# Shaping a minibinder against sulfite reductase

A tyrosine on one strand of the target, sulfite reductase, is the landmark of this site: side chains from two helices of the starting 91-residue minibinder gather around it. Every structure and effect on binding described here comes from computation, not experiment.

Target sequence: MDKEELKKAIYQLIEQSAGKKKYKQADVIKHFRQQGIPDAETKAAIRELIDAGDLIYTYFGGSYIELGEKRKGA

Starting binder: SREVRQLITDMRAILAEGRKSGVVEKLKAIGEEDMAAKIAGLQTRLRDFTAQLVARPDDEGPEGRKLFQDTNMALDDYEAAVEDAAKKLNQ

That tyrosine is target Y59, met by binder E3, Q6, L7 and D10 from helix 1 and F68 from helix 4. Helix 4 also runs past target Y57 and the basic residues K24, K43 and R47. Edits always refer to the binder, and each mutant is compared with the reference, the best design so far.

## 1. M73F

Think of M73F as a large upgrade to predicted binding. On helix 4, methionine lies against target R47 and Y57. Phenylalanine keeps both and reaches Q25 and K43, while binder D76 gains a salt bridge to target K24. The rigid ring probably fits well between the tyrosine and the hydrocarbon stems of these polar side chains. This mutant becomes the reference.

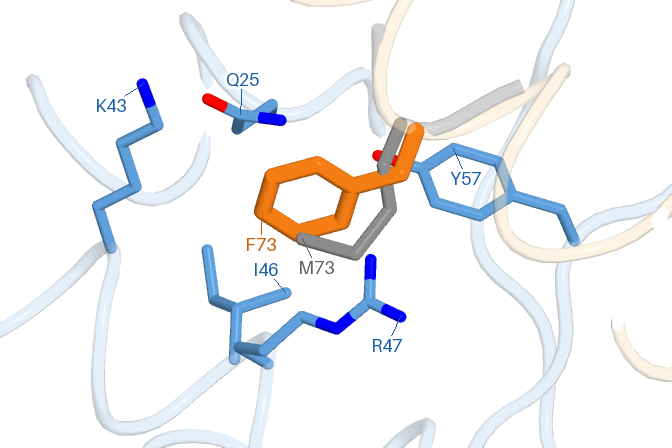
M73F among target Q25, K43, I46, R47 and Y57, with the old side chain gray, the new one orange and target residues blue. The close-ups each come from a single predicted structure, whose polar contacts are dashed; some don't hold up in repeat predictions, and the text doesn't count them.

## 2. L7A

L7A earns a flag: its predicted binding is looser than the reference's. Alanine on helix 1 still touches target Y59, but presumably covers less of the ring than leucine. Binder D76 also loses its bridge to target K24, and extra packing from binder F73 and L75 does not compensate. L7 stays.

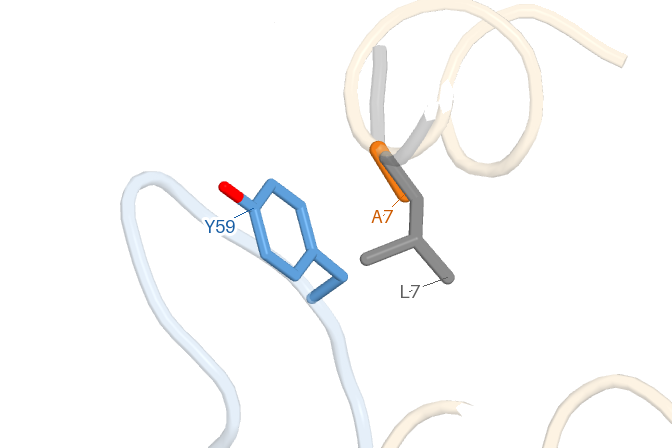
L7A beside target Y59.

## 3. L7W

Introducing L7W sharply decreases the binder's predicted affinity. Tryptophan also contacts target Y59, and the bridge from binder D76 to target K24 again disappears. With both a smaller and a larger residue faring worse, the position appears to suit leucine's size, and L7 is kept.

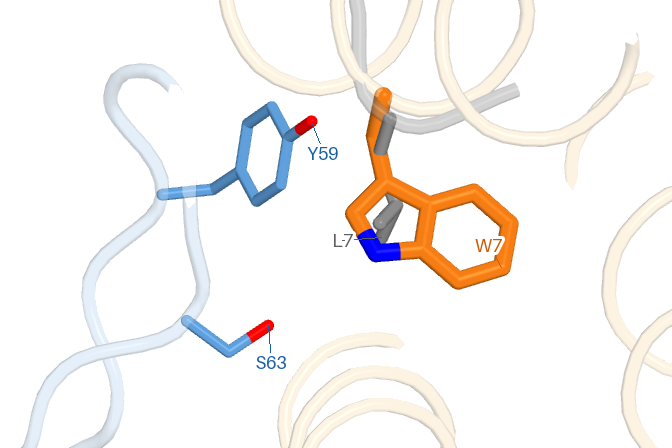
L7W with target Y59 and S63.

## 4. Q6E

Set against the reference, the Q6E mutant is predicted to bind about equally well. Glutamate on helix 1 preserves glutamine's contact with target Y59 and adds a hydrogen bond to the backbone of target G61. The cost of stripping water from a charged group may cancel that gain. The edit is not carried forward.

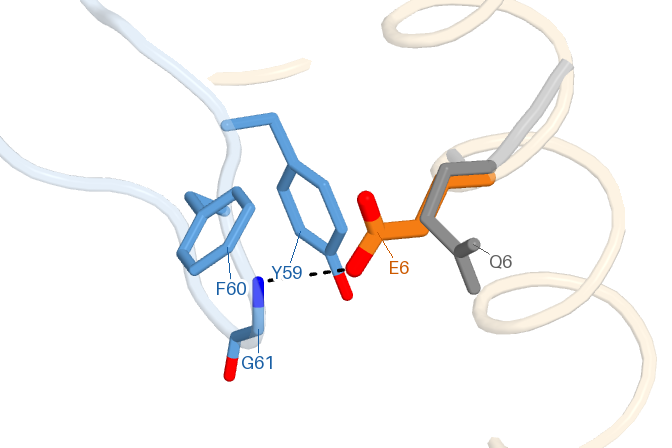
Q6E near target Y59, F60 and G61.

## 5. D10N+F73V

For D10N+F73V, the computed binding outlook is strongly negative. Asparagine on helix 1 retains aspartate's hydrogen bond and packing with target Y59. Valine, however, reaches only target Y57, giving up Q25, K43 and R47. The missing ring is the likelier cause, although the paired edits cannot be separated. Neither is kept.

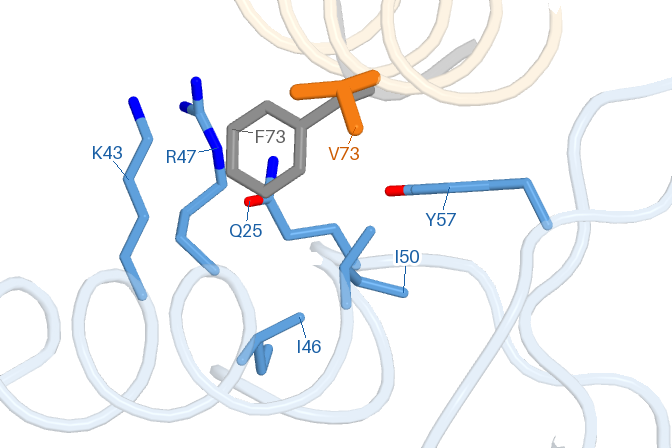
F73V with target Q25, K43, R47 and Y57.

## 6. L7I+D76E

Think of L7I+D76E as a downgrade to modelled binding. Isoleucine stays in contact with target Y59. On helix 4, glutamate preserves the salt bridge to target K24 but loses aspartate's hydrogen bonds to target Y57 and the Q25 backbone. An extra methylene may misplace the carboxylate, though isoleucine's different branching could also contribute. The reference stands.

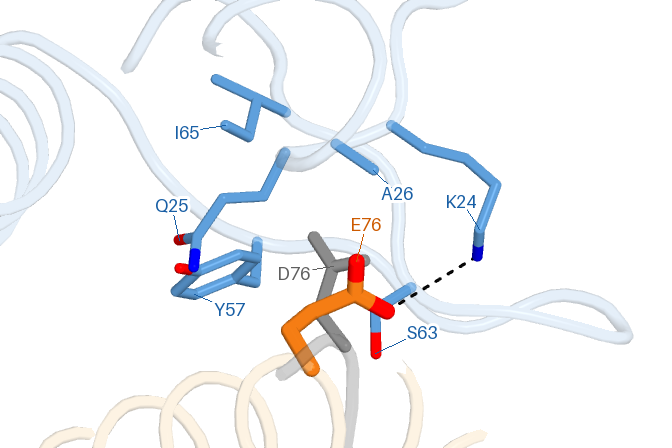
D76E among target K24, Q25, Y57 and S63.

## 7. E3M+F73M

E3M+F73M is flagged as probably looser than the reference in the prediction. On helix 1, M3 trades a hydrogen bond to the target Y59 backbone for packing against Y59 and F60. M73 touches target I46 but lets go of Q25 and K43. Undoing the first edit plausibly explains the decline, leaving the effect of E3M uncertain. Both are dropped.

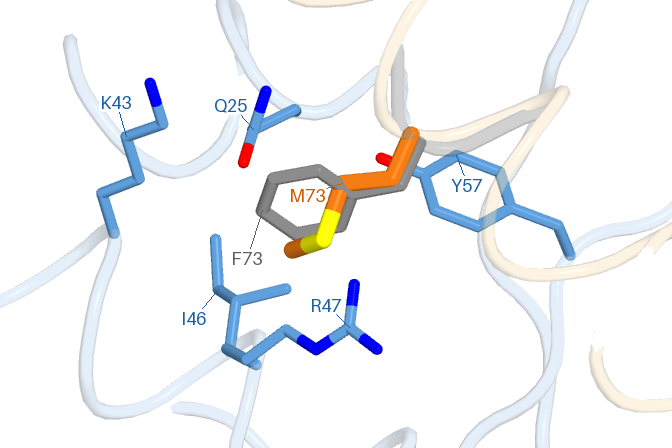
F73M with target Q25, K43, I46, R47 and Y57.

## 8. N72F+F73Y

Introducing N72F+F73Y greatly lowers the expected affinity. On helix 4, F72 adds contact with target Y59 but forfeits asparagine's hydrogen bond to target S63. Y73 forms hydrogen bonds with target R47 and D51 while leaving Q25 and K43, and binder Q69 loses its hold on target I56 and the Y57 backbone. The added bulk may shift the helix, with either edit potentially responsible. The reference is unchanged.

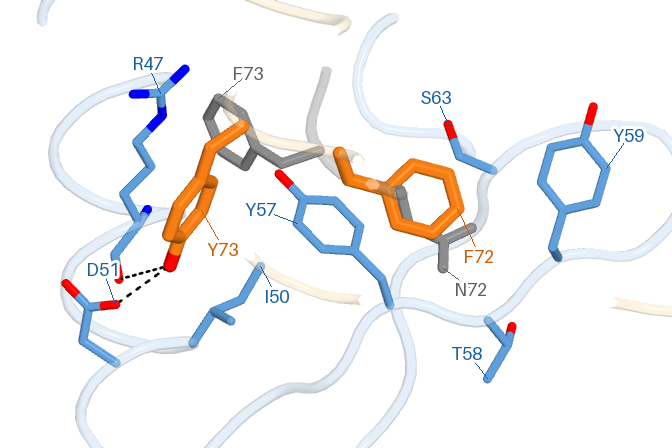
N72F+F73Y with target R47, D51, Y57, Y59 and S63.

## 9. L7A+F73I

Compared with the reference, the L7A+F73I mutant is predicted to bind far worse. A7 still meets target Y59, whereas I73 keeps only target Y57 among the ring's former partners. L7A alone carries a smaller penalty, so F73I appears to add its own, perhaps because a short, branched side chain cannot span this surface. Neither edit is retained.

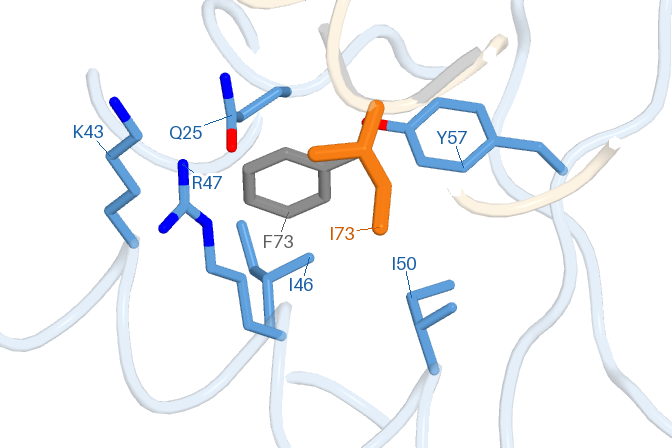
F73I among target Q25, K43, R47 and Y57.

## 10. R5Y+E79L

For R5Y+E79L, the predicted binding outlook is positive. Position 5 on helix 1 has no persistent target contact as either arginine or tyrosine. On helix 4, leucine gives up glutamate's salt bridge to target K24 and finds no new partner. The contacts do not explain the gain, and neither edit can be credited alone. Both enter the reference.

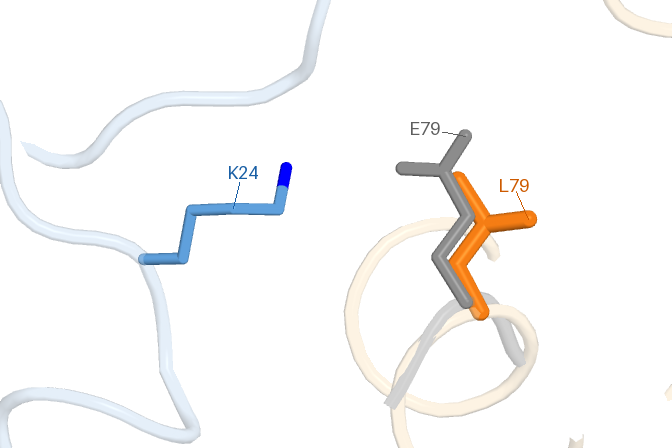
E79L and target K24.

## 11. K38R+F73S

Think of K38R+F73S as a steep downgrade to computed binding. On helix 3, K38 sits near the similarly charged target K43, while R38 makes no lasting contact. S73 hydrogen-bonds to target Q25 and touches Y57, but no longer lies against K43 or R47. Lost packing probably outweighs any relief of repulsion. Both edits are discarded.

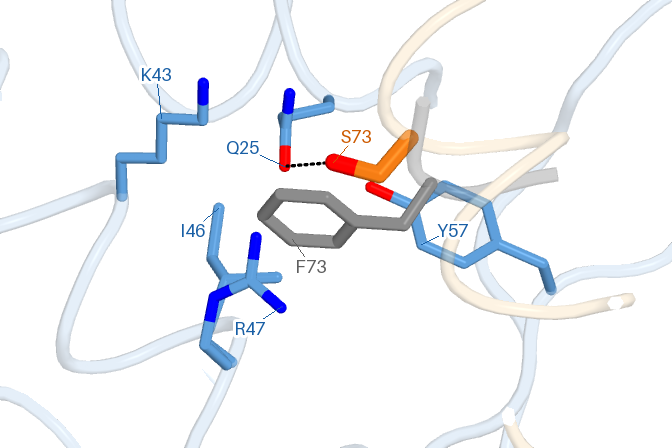
F73S with target Q25, K43, I46, R47 and Y57.

## 12. E3Q+T50L

The prediction flags E3Q+T50L as probably tighter than the reference. Like the glutamate it replaces, Q3 bonds to the target Y59 backbone and rests against F60. Binder position 50, on helix 3, has no consistent target contact before or after. Removing a charge or stabilizing a helix might help, but the contacts reveal no cause. The pair is carried forward.

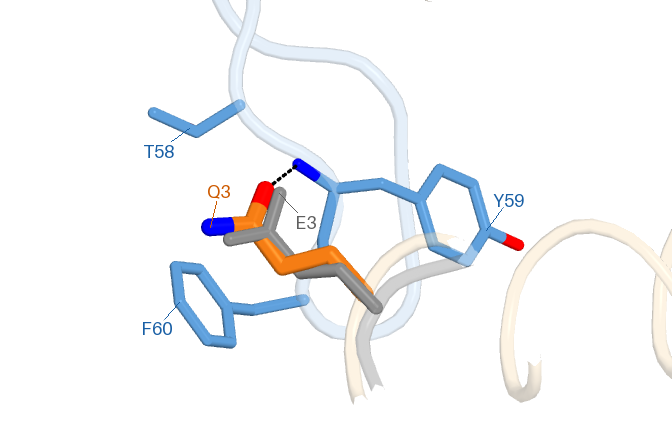
E3Q beside target T58, Y59 and F60.

## 13. Q69M+L75Q

Introducing Q69M+L75Q on helix 4 decreases the modelled affinity. Q69 lies against target I50, I56 and Y57 and bonds to the Y57 backbone; methionine retains only I50. Binder position 75 merely grazes target Y59 and S63 in either form. The lost strand contacts may matter, but so may placing a polar residue at 75. The reference stands.

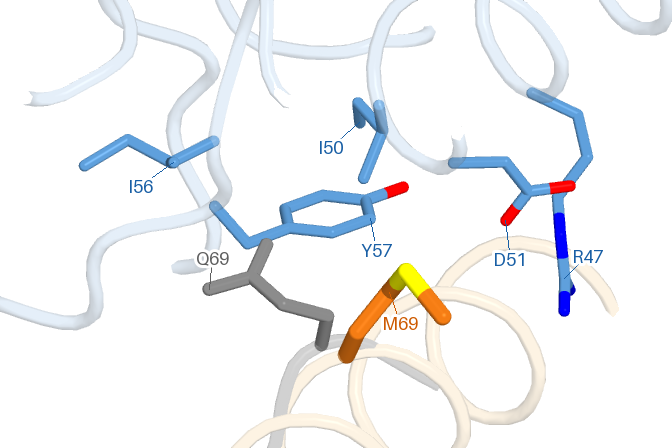
Q69M near target I50, I56 and Y57.

## 14. N72D

Judged against the reference, the N72D mutant has far worse predicted binding. Asparagine nestles against target Y57 and S63 and hydrogen-bonds to S63. The mutant cannot be placed reliably on the target, so its contacts are unknown. Aspartate is similar in size, suggesting that burying a charge or losing the amide's hydrogen-bond donor is costly. N72 stays.

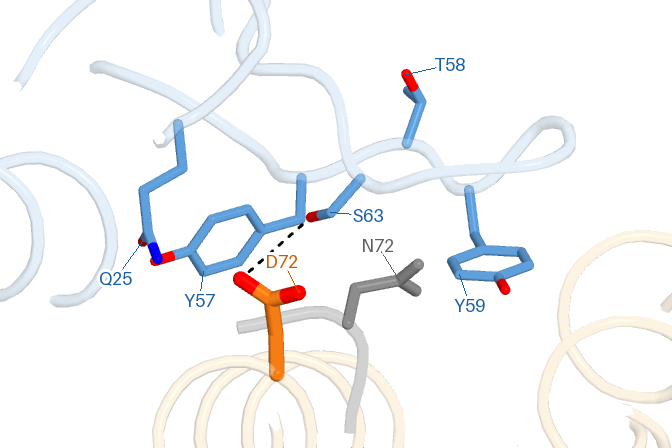
N72D with target Q25, Y57, Y59 and S63.

## 15. F73V+D76L

For F73V+D76L, the computed binding outlook is negative. Valine keeps target R47 and Y57 but loses Q25 and K43. Leucine lies against target Q25, Y57 and S63, without aspartate's hydrogen bonds or its bridge to K24. The penalty is milder than for D10N+F73V, so leucine's packing might offer some compensation, although the two mutants have different references. Neither edit is kept.

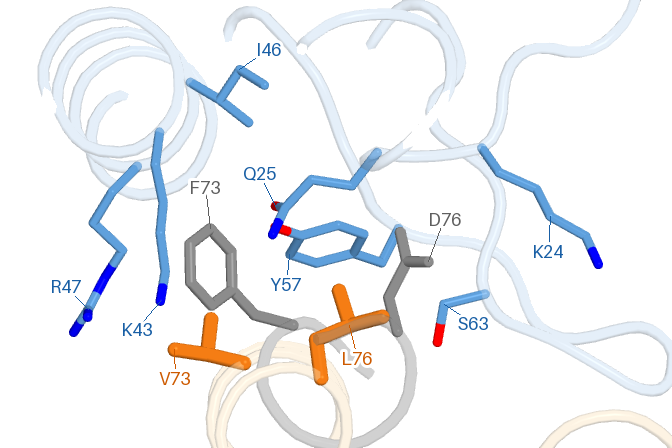
F73V+D76L among target K24, Q25, K43, R47, Y57 and S63.

## 16. K38E+Q69T

Think of K38E+Q69T as roughly neutral for predicted binding. E38 removes a positive charge near target K43 without forming a stable contact. T69 only brushes target I50 and Y57, losing glutamine's backbone hydrogen bond. Reduced repulsion may offset that loss, or Q69 may matter less than its contacts suggest. The reference is retained.

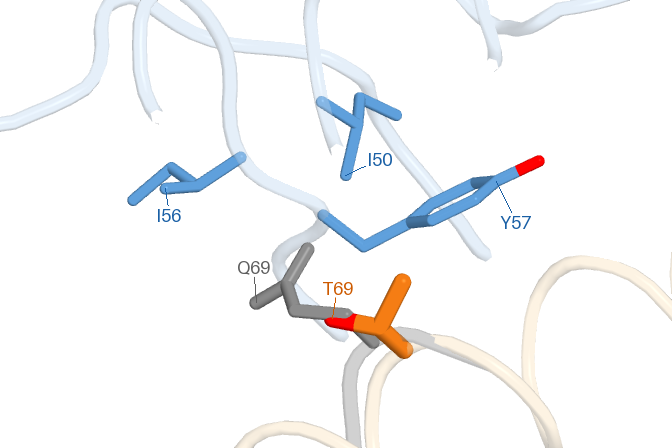
Q69T beside target I50, I56 and Y57.

## The resulting design

The best design overall is E3Q+R5Y+T50L+M73F+E79L. It is predicted to bind far better than the starting binder, and its interface is modelled with confidence.

Final binder: SRQVYQLITDMRAILAEGRKSGVVEKLKAIGEEDMAAKIAGLQTRLRDFLAQLVARPDDEGPEGRKLFQDTNFALDDYLAAVEDAAKKLNQ

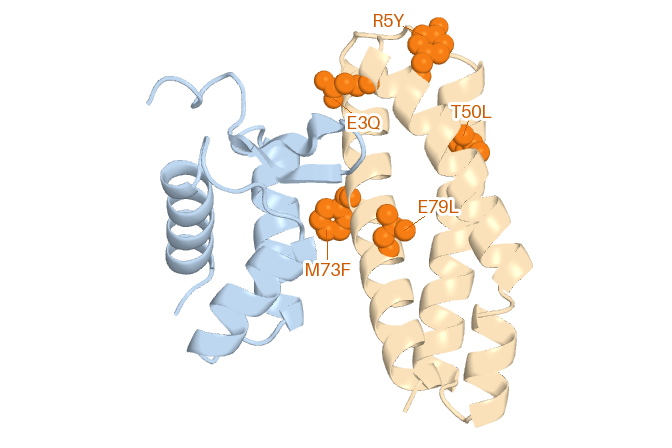
The whole final complex, with the target pale blue, the binder pale orange and side chains that differ from the start as orange spheres.

## What this target wants from a binder

The predictions most clearly favor phenylalanine at binder position 73, spanning target Q25, K43, R47 and Y57. Methionine is poorer there, and every mutant carrying valine, isoleucine, serine or tyrosine also falls behind, though each includes a second edit. Next to it, they favor the neutral amide of N72 against target S63, where aspartate is best avoided. Binder D76 links target K24, Q25 and Y57, and the case for this short acid rests on its contacts and on paired edits.

Around target Y59, the favored binder has a medium-sized hydrophobic residue, L7, rather than alanine or tryptophan, with hydrogen-bonding side chains at positions 3 and 10. Position 6 accepts glutamine or glutamate. R5Y+E79L and E3Q+T50L are favored as pairs, for reasons the contacts leave open. Above all, the predictions favor preserving close packing around the two target tyrosines, Y57 and Y59, and discourage trading it for extra hydrogen bonds.